Single swaps in a nanobody directed at a bacterial SIS domain-containing protein

The target was a bacterial SIS domain-containing protein, with the sequence: MNIPYAAKQYLSELKEVLDDFNLEQFEKIVNLILNAYENEKQIFTMGNGGSASTASHFACDLNKGCCTNLEKKIKMICLNDNTPTLLAFANDVSYDVVFVEQLKNFFNPGDLVIGISGSGNSENVIKAIHHTKQNNGQTIGFSGFSGGKLAQMVDVPFVAKVDDIQKVEDIHMILVHMIMQAIYSALQPRGQK

The starting binder was a nanobody, numbered here sequentially along its chain: QVQLVESGGGMVQPGGSLRLSCAASGFTFSKYMMSWVRRAPGKGPEWVSVIFVSGDDASYADSVEGRFTISRDNAKNTLYLQMNSLKPEDTALYYCARDGDSYSDGGKTYWGQGTQVTVSS

Here is the predicted structure of the unmutated complex.
Amino acid sequence: MNIPYAAKQYLSELKEVLDDFNLEQFEKIVNLILNAYENEKQIFTMGNGGSASTASHFACDLNKGCCTNLEKKIKMICLNDNTPTLLAFANDVSYDVVFVEQLKNFFNPGDLVIGISGSGNSENVIKAIHHTKQNNGQTIGFSGFSGGKLAQMVDVPFVAKVDDIQKVEDIHMILVHMIMQAIYSALQPRGQK
Amino acid sequence: QVQLVESGGGMVQPGGSLRLSCAASGFTFSKYMMSWVRRAPGKGPEWVSVIFVSGDDASYADSVEGRFTISRDNAKNTLYLQMNSLKPEDTALYYCARDGDSYSDGGKTYWGQGTQVTVSS
């Protein structure tokens, strides 16, 4: 394998997937987040591996990046960020319940849950989505490949349609940054310099 | 190799019942969430239900909730779908499905050949 050629091929495939970026779903996601903000609802994120990093980064971008100069704040909570709680459930009960059990501590009707799973088939994410659907919450799912169960179950799916988990994660992070910029713009007072 | 074999389909009148079965082999059945997917004439695949690994809970599409019950027998490697109060719009080819994960199975969904359910008066 020629190393520069492999990098070129990676970038070329990523560009092709980005050309087909689903802007309709992007707009729906932004609107659900703005609605949650307007109604003072909590927004939960969660994921495994690289998707855990994306979920945590998302919370930083919205809570701090969009809201630093605002009196009213976005309430985004990444369920990966309390490591002792996550490890306690994984050790004492099962890794499958590490997100849904934390939702039970905080969740109220009308809250928004964003599940992030490259395959769309991570059971701990699907259990959190199921609980949310059963308790009058709204759901968003970020997945890749063909979307998985997550894309079929949530109110608003976003699917990075590429057979490469690293490119799926790249696209999810691009989506997060695009959402951050859209929310920032929407929440700034008019006429402010 | 992963194999899924559906059975139990047939013709039934509206309001009737059917029980679908799926025999699974070639993988550790008790380690996977399992689902039913259907494809109606002229339509794409529609997710019907998913059952969690333990079998103690399940999730359903709105169109079938309250009428269909998914279950599993991990000792017999068998997935079931009890379909009650069937409607003409339930007419479809029903597939048993196991979705792959991103790393171990290359992210591919495994399907059976399907079993036909036809609901007509």
């Amino acid at each position: 394998m020629n190393i520069p050629y492999a990098a070129k091929q990676y970038l070329s495939e990523l560009k092709e997937v980005l050309d087909d970026f689903n802007l309709e779903q992007f707009e729906k996601i932004v609107n659900l987040i703005l609605n949650a903000y307007e109604n003072e609802k909590q927004i939960f994120t969660m994921g495994n591996g690289g998707s855990a990093s994306t979920a945590s980064h998302f919370a930083c971008d919205l809570n701090k990046g969009c809201c630093t100069n605002l009196e009213k704040k976005i309430k985004m909570i990444c369920l990966n960020d309390n490591t002792p709680t996550l490890l306690a459930f994984a050790n004492d009960v099962s890794y499958d319940v590490v997100f849904v059990e934390q939702l039970k501590n905080f969740f109220n009707p009308g809250d928004l849950v964003i599940g992030i799973s490259g395959s769309g088939n991570s059971e701990n994410v699907i259990k959190a989505i199921h609980h949310t659907k059963q308790n009058n919450g709204q759901t968003i799912g970020f997945s890749g490949f063909s979307g998985g169960k997550l894309a079929q179950m949530v109110d608003v799916p976003f699917v990075a349609k590429v057979d490469d988990i690293q490119k799926v994660e790249d696209i999810h992070m691009i989506l997060v940054h695009m959402i951050m910029q859209a929310i920032y713009s929407a929440l700034q007072p008019r006429g402010q310099k | 190799q992963v194999q899924l074999v559906e059975s139990g389909g047939g013709m039934v009148q509206p309001g009737g019942s059917l029980r679908l079965s799926c025999a699974a082999s070639g993988f550790t059945f008790s380690k996977y969430m399992m689902s039913w997917v259907r494809r109606a004439p002229g339509k794409g695949p529609e997710w019907v239900s998913v059952i969690f690994v333990s079998g103690d809970d399940a999730s359903y599409a709105d169109s079938v909730e309250g009428r269909f019950t998914i279950s599993r027998d991990n000792a017999k490697n068998t997935l079931y779908l009890q379909m009650n109060s069937l409607k003409p719009e339930d007419t479809a080819l029903y597939y048993c499905a196991r979705d792959g994960d991103s790393y171990s199975d290359g992210g591919k969904t495994y399907w059976g050949q399907g079993t036909q359910v036809t609901v007509s008066s």

All structures and binding outcomes were predicted by computer, and none was measured.

The first mutant carried S35R in CDR1. After this swap, the binder was predicted to bind far more loosely than the starting design, which remained the running best. Ser35 had only grazed the target's Lys149, and with arginine no reliable complex emerged. A long, positively charged side chain was probably unwelcome so near a lysine.

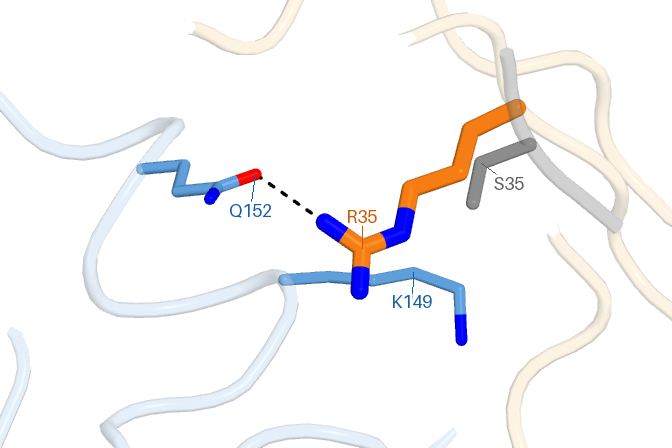
S35R, with the old side chain in gray, the new one in orange, and target residues Lys149 and Gln152 in blue. Here and below, any dashes link polar atoms that lie close in one sampled model; only those that persist from model to model count as bonds in the text.

For D101L, in CDR3, the prediction was a far looser binder than the running best. Asp101 had made only glancing contact with the target's Ser119, yet the leucine mutant could not be placed with confidence. So slight a contact did not explain the loss.

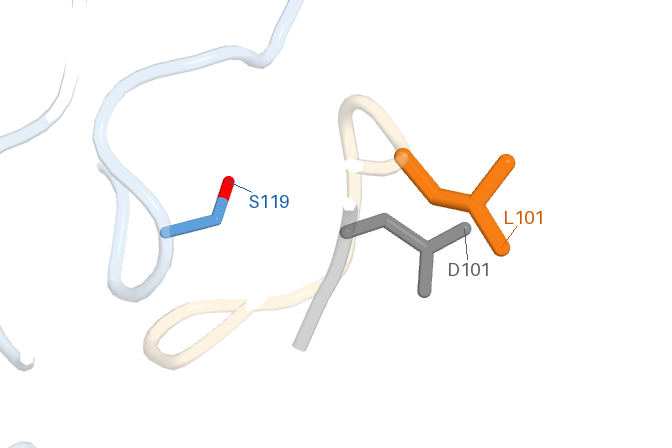
D101L laid onto the earlier design's pose, with target residue Ser119.

The M33L mutant, modelled with the target, appeared to be a much weaker binder. Met33 in CDR1 had rested against the target's Asn121, Glu123, Ile126 and Lys149, whereas leucine gave no dependable binding mode. Both side chains are hydrophobic, but the shorter, branched leucine may have been unable to follow the surface as flexible methionine did.

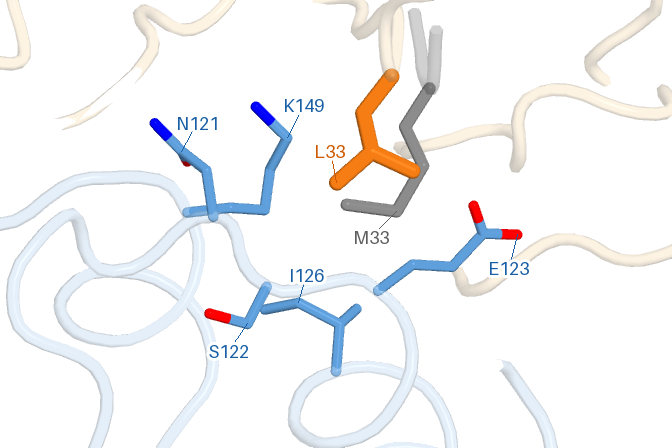
M33L with target residues Asn121, Ser122, Glu123, Ile126 and Lys149.

What V53Y did was sharply reduce predicted binding. Val53 in CDR2 had lain against the target's Glu123 and hydrogen-bonded to it through the backbone. The tyrosine mutant had no well-defined position on the target, perhaps because the large ring prevented the close approach this bond required.

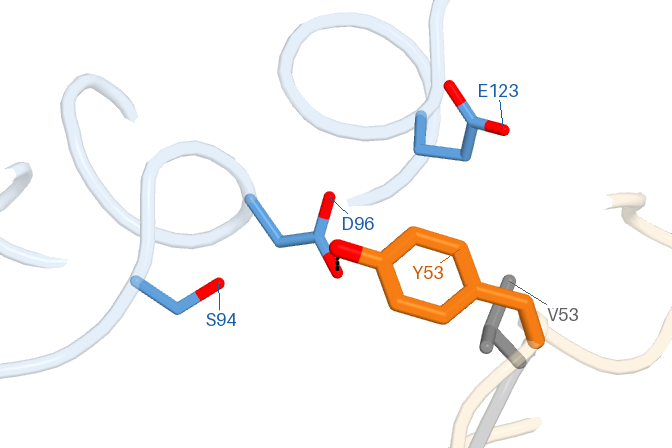
V53Y with target residues Ser94, Asp96 and Glu123.

After F52L, also in CDR2, the binder was expected to bind far more loosely. Phe52 had nestled against Glu123, Ile126, Lys127 and His130 along a target helix, and leucine yielded no convincing complex. The broad aromatic ring probably covered this helical face in a way that a smaller aliphatic group could not.

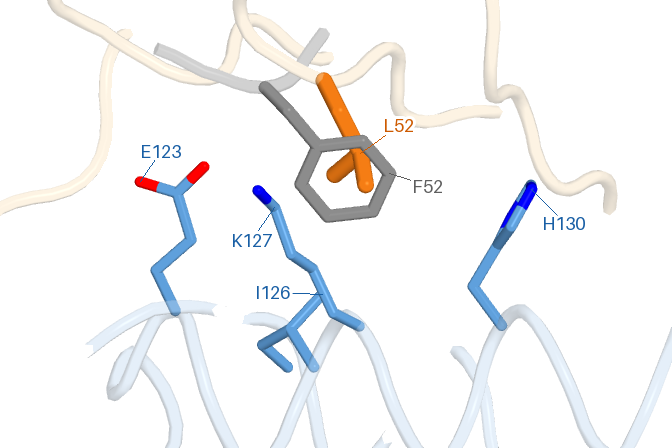
F52L with target residues Glu123, Ile126, Lys127 and His130.

For Y103D, in CDR3, the prediction was a tighter binder, and this mutant became the running best. Both tyrosine and aspartate leaned on the target's Ile165, while elsewhere the binder's Val50 lost contact with the target's Met153. These contacts did not account for the gain, although a smaller or negatively charged residue may have suited the loop better.

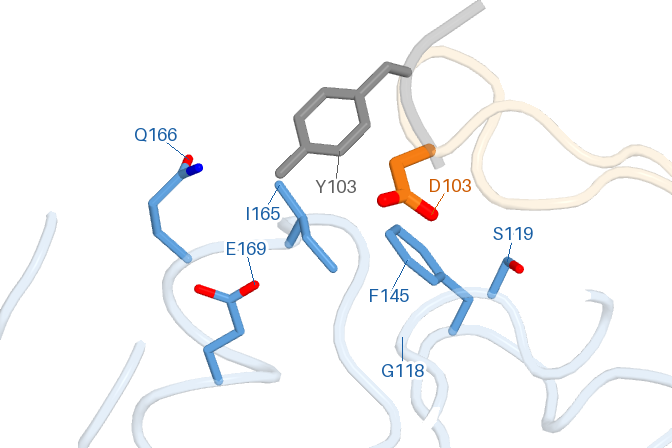
Y103D with target residues including Ser119, Phe145 and Ile165.

The D99Y mutant, modelled with Y103D retained, seemed a much weaker binder than the running best. Asp99 in CDR3 had touched the target's Asn121 and formed a salt bridge with its Lys149. With tyrosine, no trustworthy arrangement was found. Loss of the charge pair was a plausible cause, though added bulk could also have contributed.

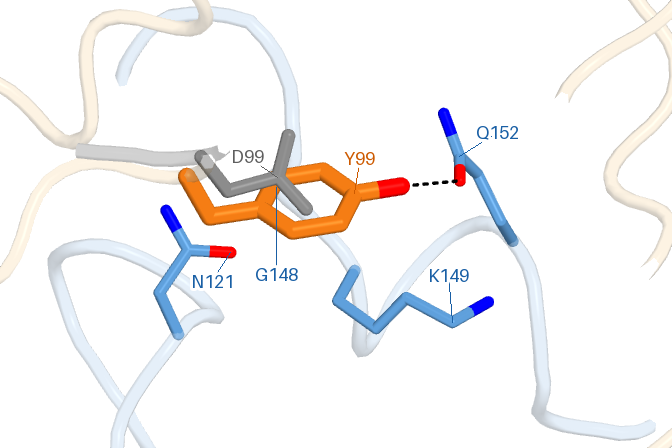
D99Y with target residues Asn121, Gly148, Lys149 and Gln152.

The effect of M33N was to reduce predicted binding. In the running best, Met33 lay against the target's Asn121, Glu123 and Ile126. Asparagine merely brushed the first of these, and the binder sat differently on the target. Taken with the leucine result, this suggested that methionine's reach and flexibility mattered here.

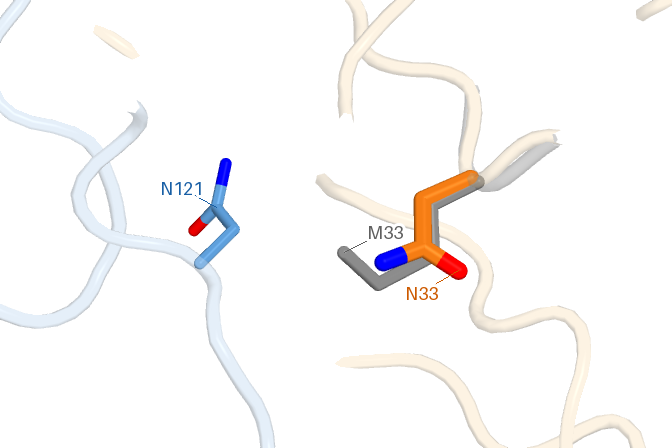
M33N with target residue Asn121, the old binder laid onto the new pose.

After F52E, the binder was predicted to hold the target far more loosely. The packing of Phe52 against the target helix, from Glu123 to His130, gave way to an uncertain placement. Glutamate presumably offered little to the target's hydrophobic Ile126 and may have been repelled by its Glu123.

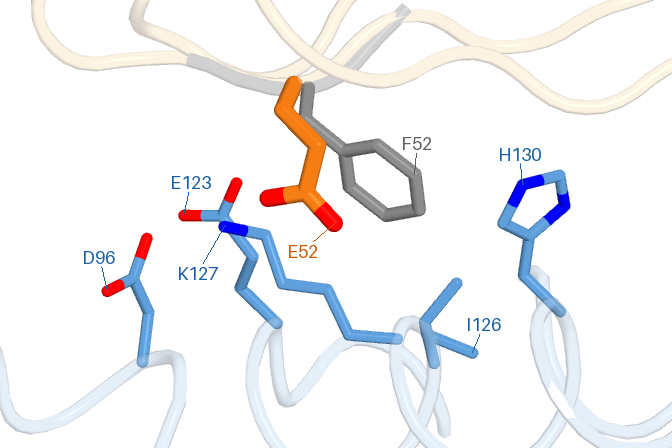
F52E laid onto the earlier design's pose, with target residues Asp96, Glu123, Ile126, Lys127 and His130.

For D103E, computed binding was about on par with the running best, and Asp103 was kept. Glutamate gave up aspartate's contact with the target's Ile165 and found no lasting partner, while the binder's Ser102 gained packing against the target's Ser119. The Ile165 contact therefore seemed dispensable, with either acidic residue serving about equally well.

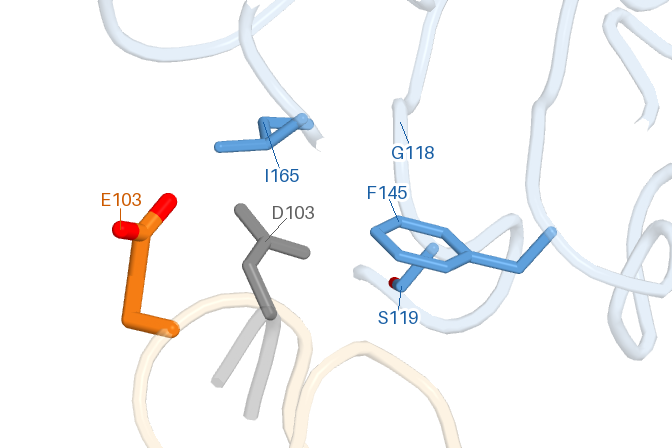
D103E with target residues Gly118, Ser119, Phe145 and Ile165.

The S35K mutant, modelled in complex, appeared to be a far weaker binder. In the running best, Ser35 formed a hydrogen bond with the target's Lys149, but the lysine mutant could not be positioned reliably. As with arginine, the likely difficulty was repulsion between like charges, crowding by a long side chain, or both.

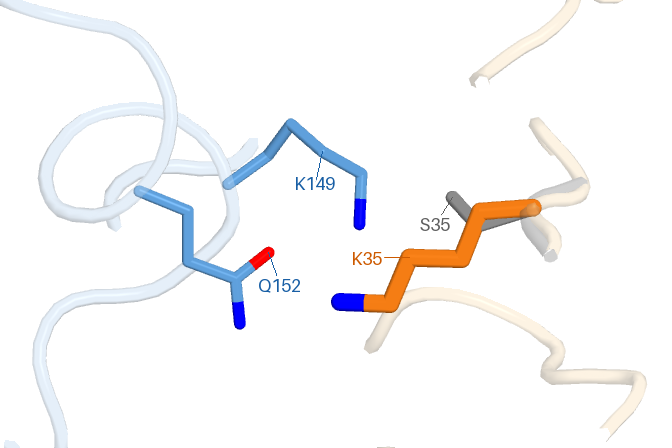
S35K laid onto the earlier design's pose, with target residues Lys149 and Gln152.

What F52S did was greatly lower expected binding. Where Phe52 had covered the target helix around Ile126 and His130, serine left no credible interface. Its small polar side chain probably filled little of the space that the ring had occupied.

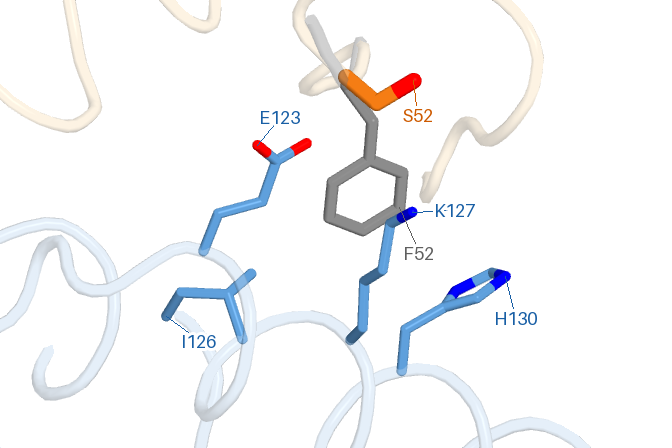
F52S laid onto the earlier design's pose, with target residues Glu123, Ile126, Lys127 and His130.

After F52L was tried again, now alongside Y103D, the binder was predicted to bind far more loosely than the running best. Once more the ring's contacts with the target helix were exchanged for a poorly defined complex. With leucine, glutamate and serine all faring badly, the position appeared to need phenylalanine's size and flat shape, beyond hydrophobicity alone.

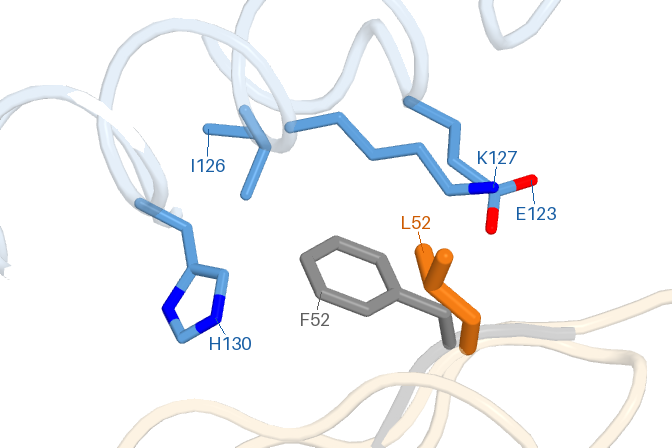
F52L overlaid on the earlier design's pose, with target residues Glu123, Ile126, Lys127 and His130.

For G55D, in CDR2, the prediction was tighter binding, and the swap joined Y103D in the running best. Gly55 had made no persistent contact, whereas aspartate formed a salt bridge with the target's Lys127. Elsewhere, the binder's Met33 traded the target's Asn121 for Lys149, its Trp47 gained a backbone hydrogen bond to the target's Gln152, and its Asp103 came against the target's Ser119. The new charge pair, on a lysine already touched by the binder's Phe52, was the simplest explanation, although these adjustments may have helped.

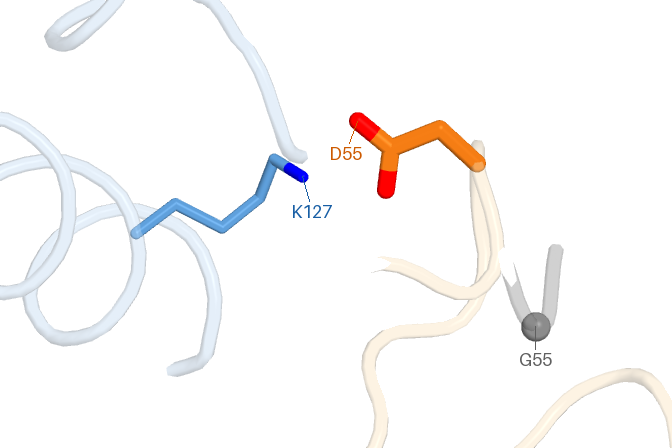
G55D with target residue Lys127, the old binder laid onto the new pose.

The S35D mutant, modelled with the target, seemed a stronger binder than the running best and replaced it. Serine's marginal contact with the target's Lys149 became a salt bridge, while the binder's Met33 lost its contact with that lysine. A short acidic side chain probably complemented the positive charge that arginine and lysine had opposed.

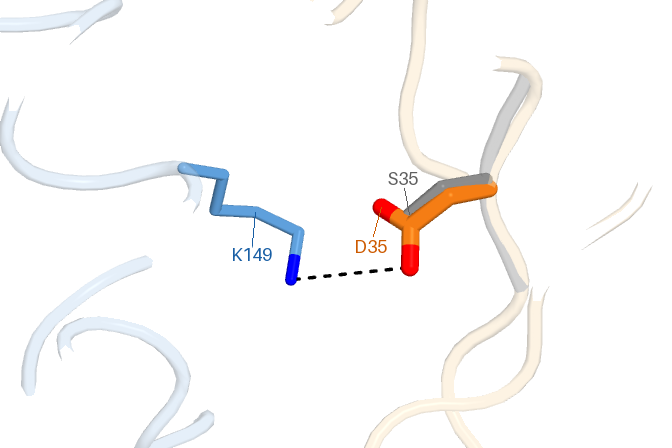
S35D with target residue Lys149.

The best design overall thus combined S35D, G55D and Y103D. It was predicted to bind far better than the starting design, although its interface was modelled with only moderate confidence. Its sequence was: QVQLVESGGGMVQPGGSLRLSCAASGFTFSKYMMDWVRRAPGKGPEWVSVIFVSDDDASYADSVEGRFTISRDNAKNTLYLQMNSLKPEDTALYYCARDGDSDSDGGKTYWGQGTQVTVSS

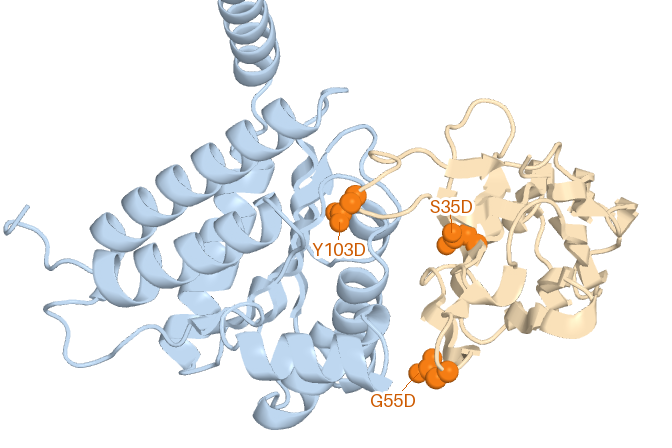
The whole final complex, with the target in pale blue, the binder in pale orange, and the side chains introduced by S35D, G55D and Y103D as orange spheres.

Taken together, the predictions favored a binder that set an aromatic ring on the target helix spanning Glu123 to His130 and met the nearby lysines with acidic side chains. Phe52 supplied the ring. The binder's Asp35 and Asp99 paired with the target's Lys149, and its Asp55 with the target's Lys127. Other binder positions contributed to the final model but were never varied: Ser54 hydrogen-bonded to the target's Lys127 and residues 57 to 59 to its His130, Asp62 paired with the target's Lys133, and Pro45, Trp47 and Val50 lined the target helix bearing Lys149, Gln152 and Met153.

The predictions also favored flexible methionine at binder position 33, compact valine at 53, and an acidic residue over tyrosine at 103, even though that position kept no steady contact in the final complex. They weighed against long positive side chains at 35, loss of the ring at 52, tyrosine at 53 or 99, and leucine in place of Asp101. Even the seemingly mild swaps M33L and F52L were strongly disfavored, suggesting that this surface required side chains of a particular shape as well as suitable chemistry.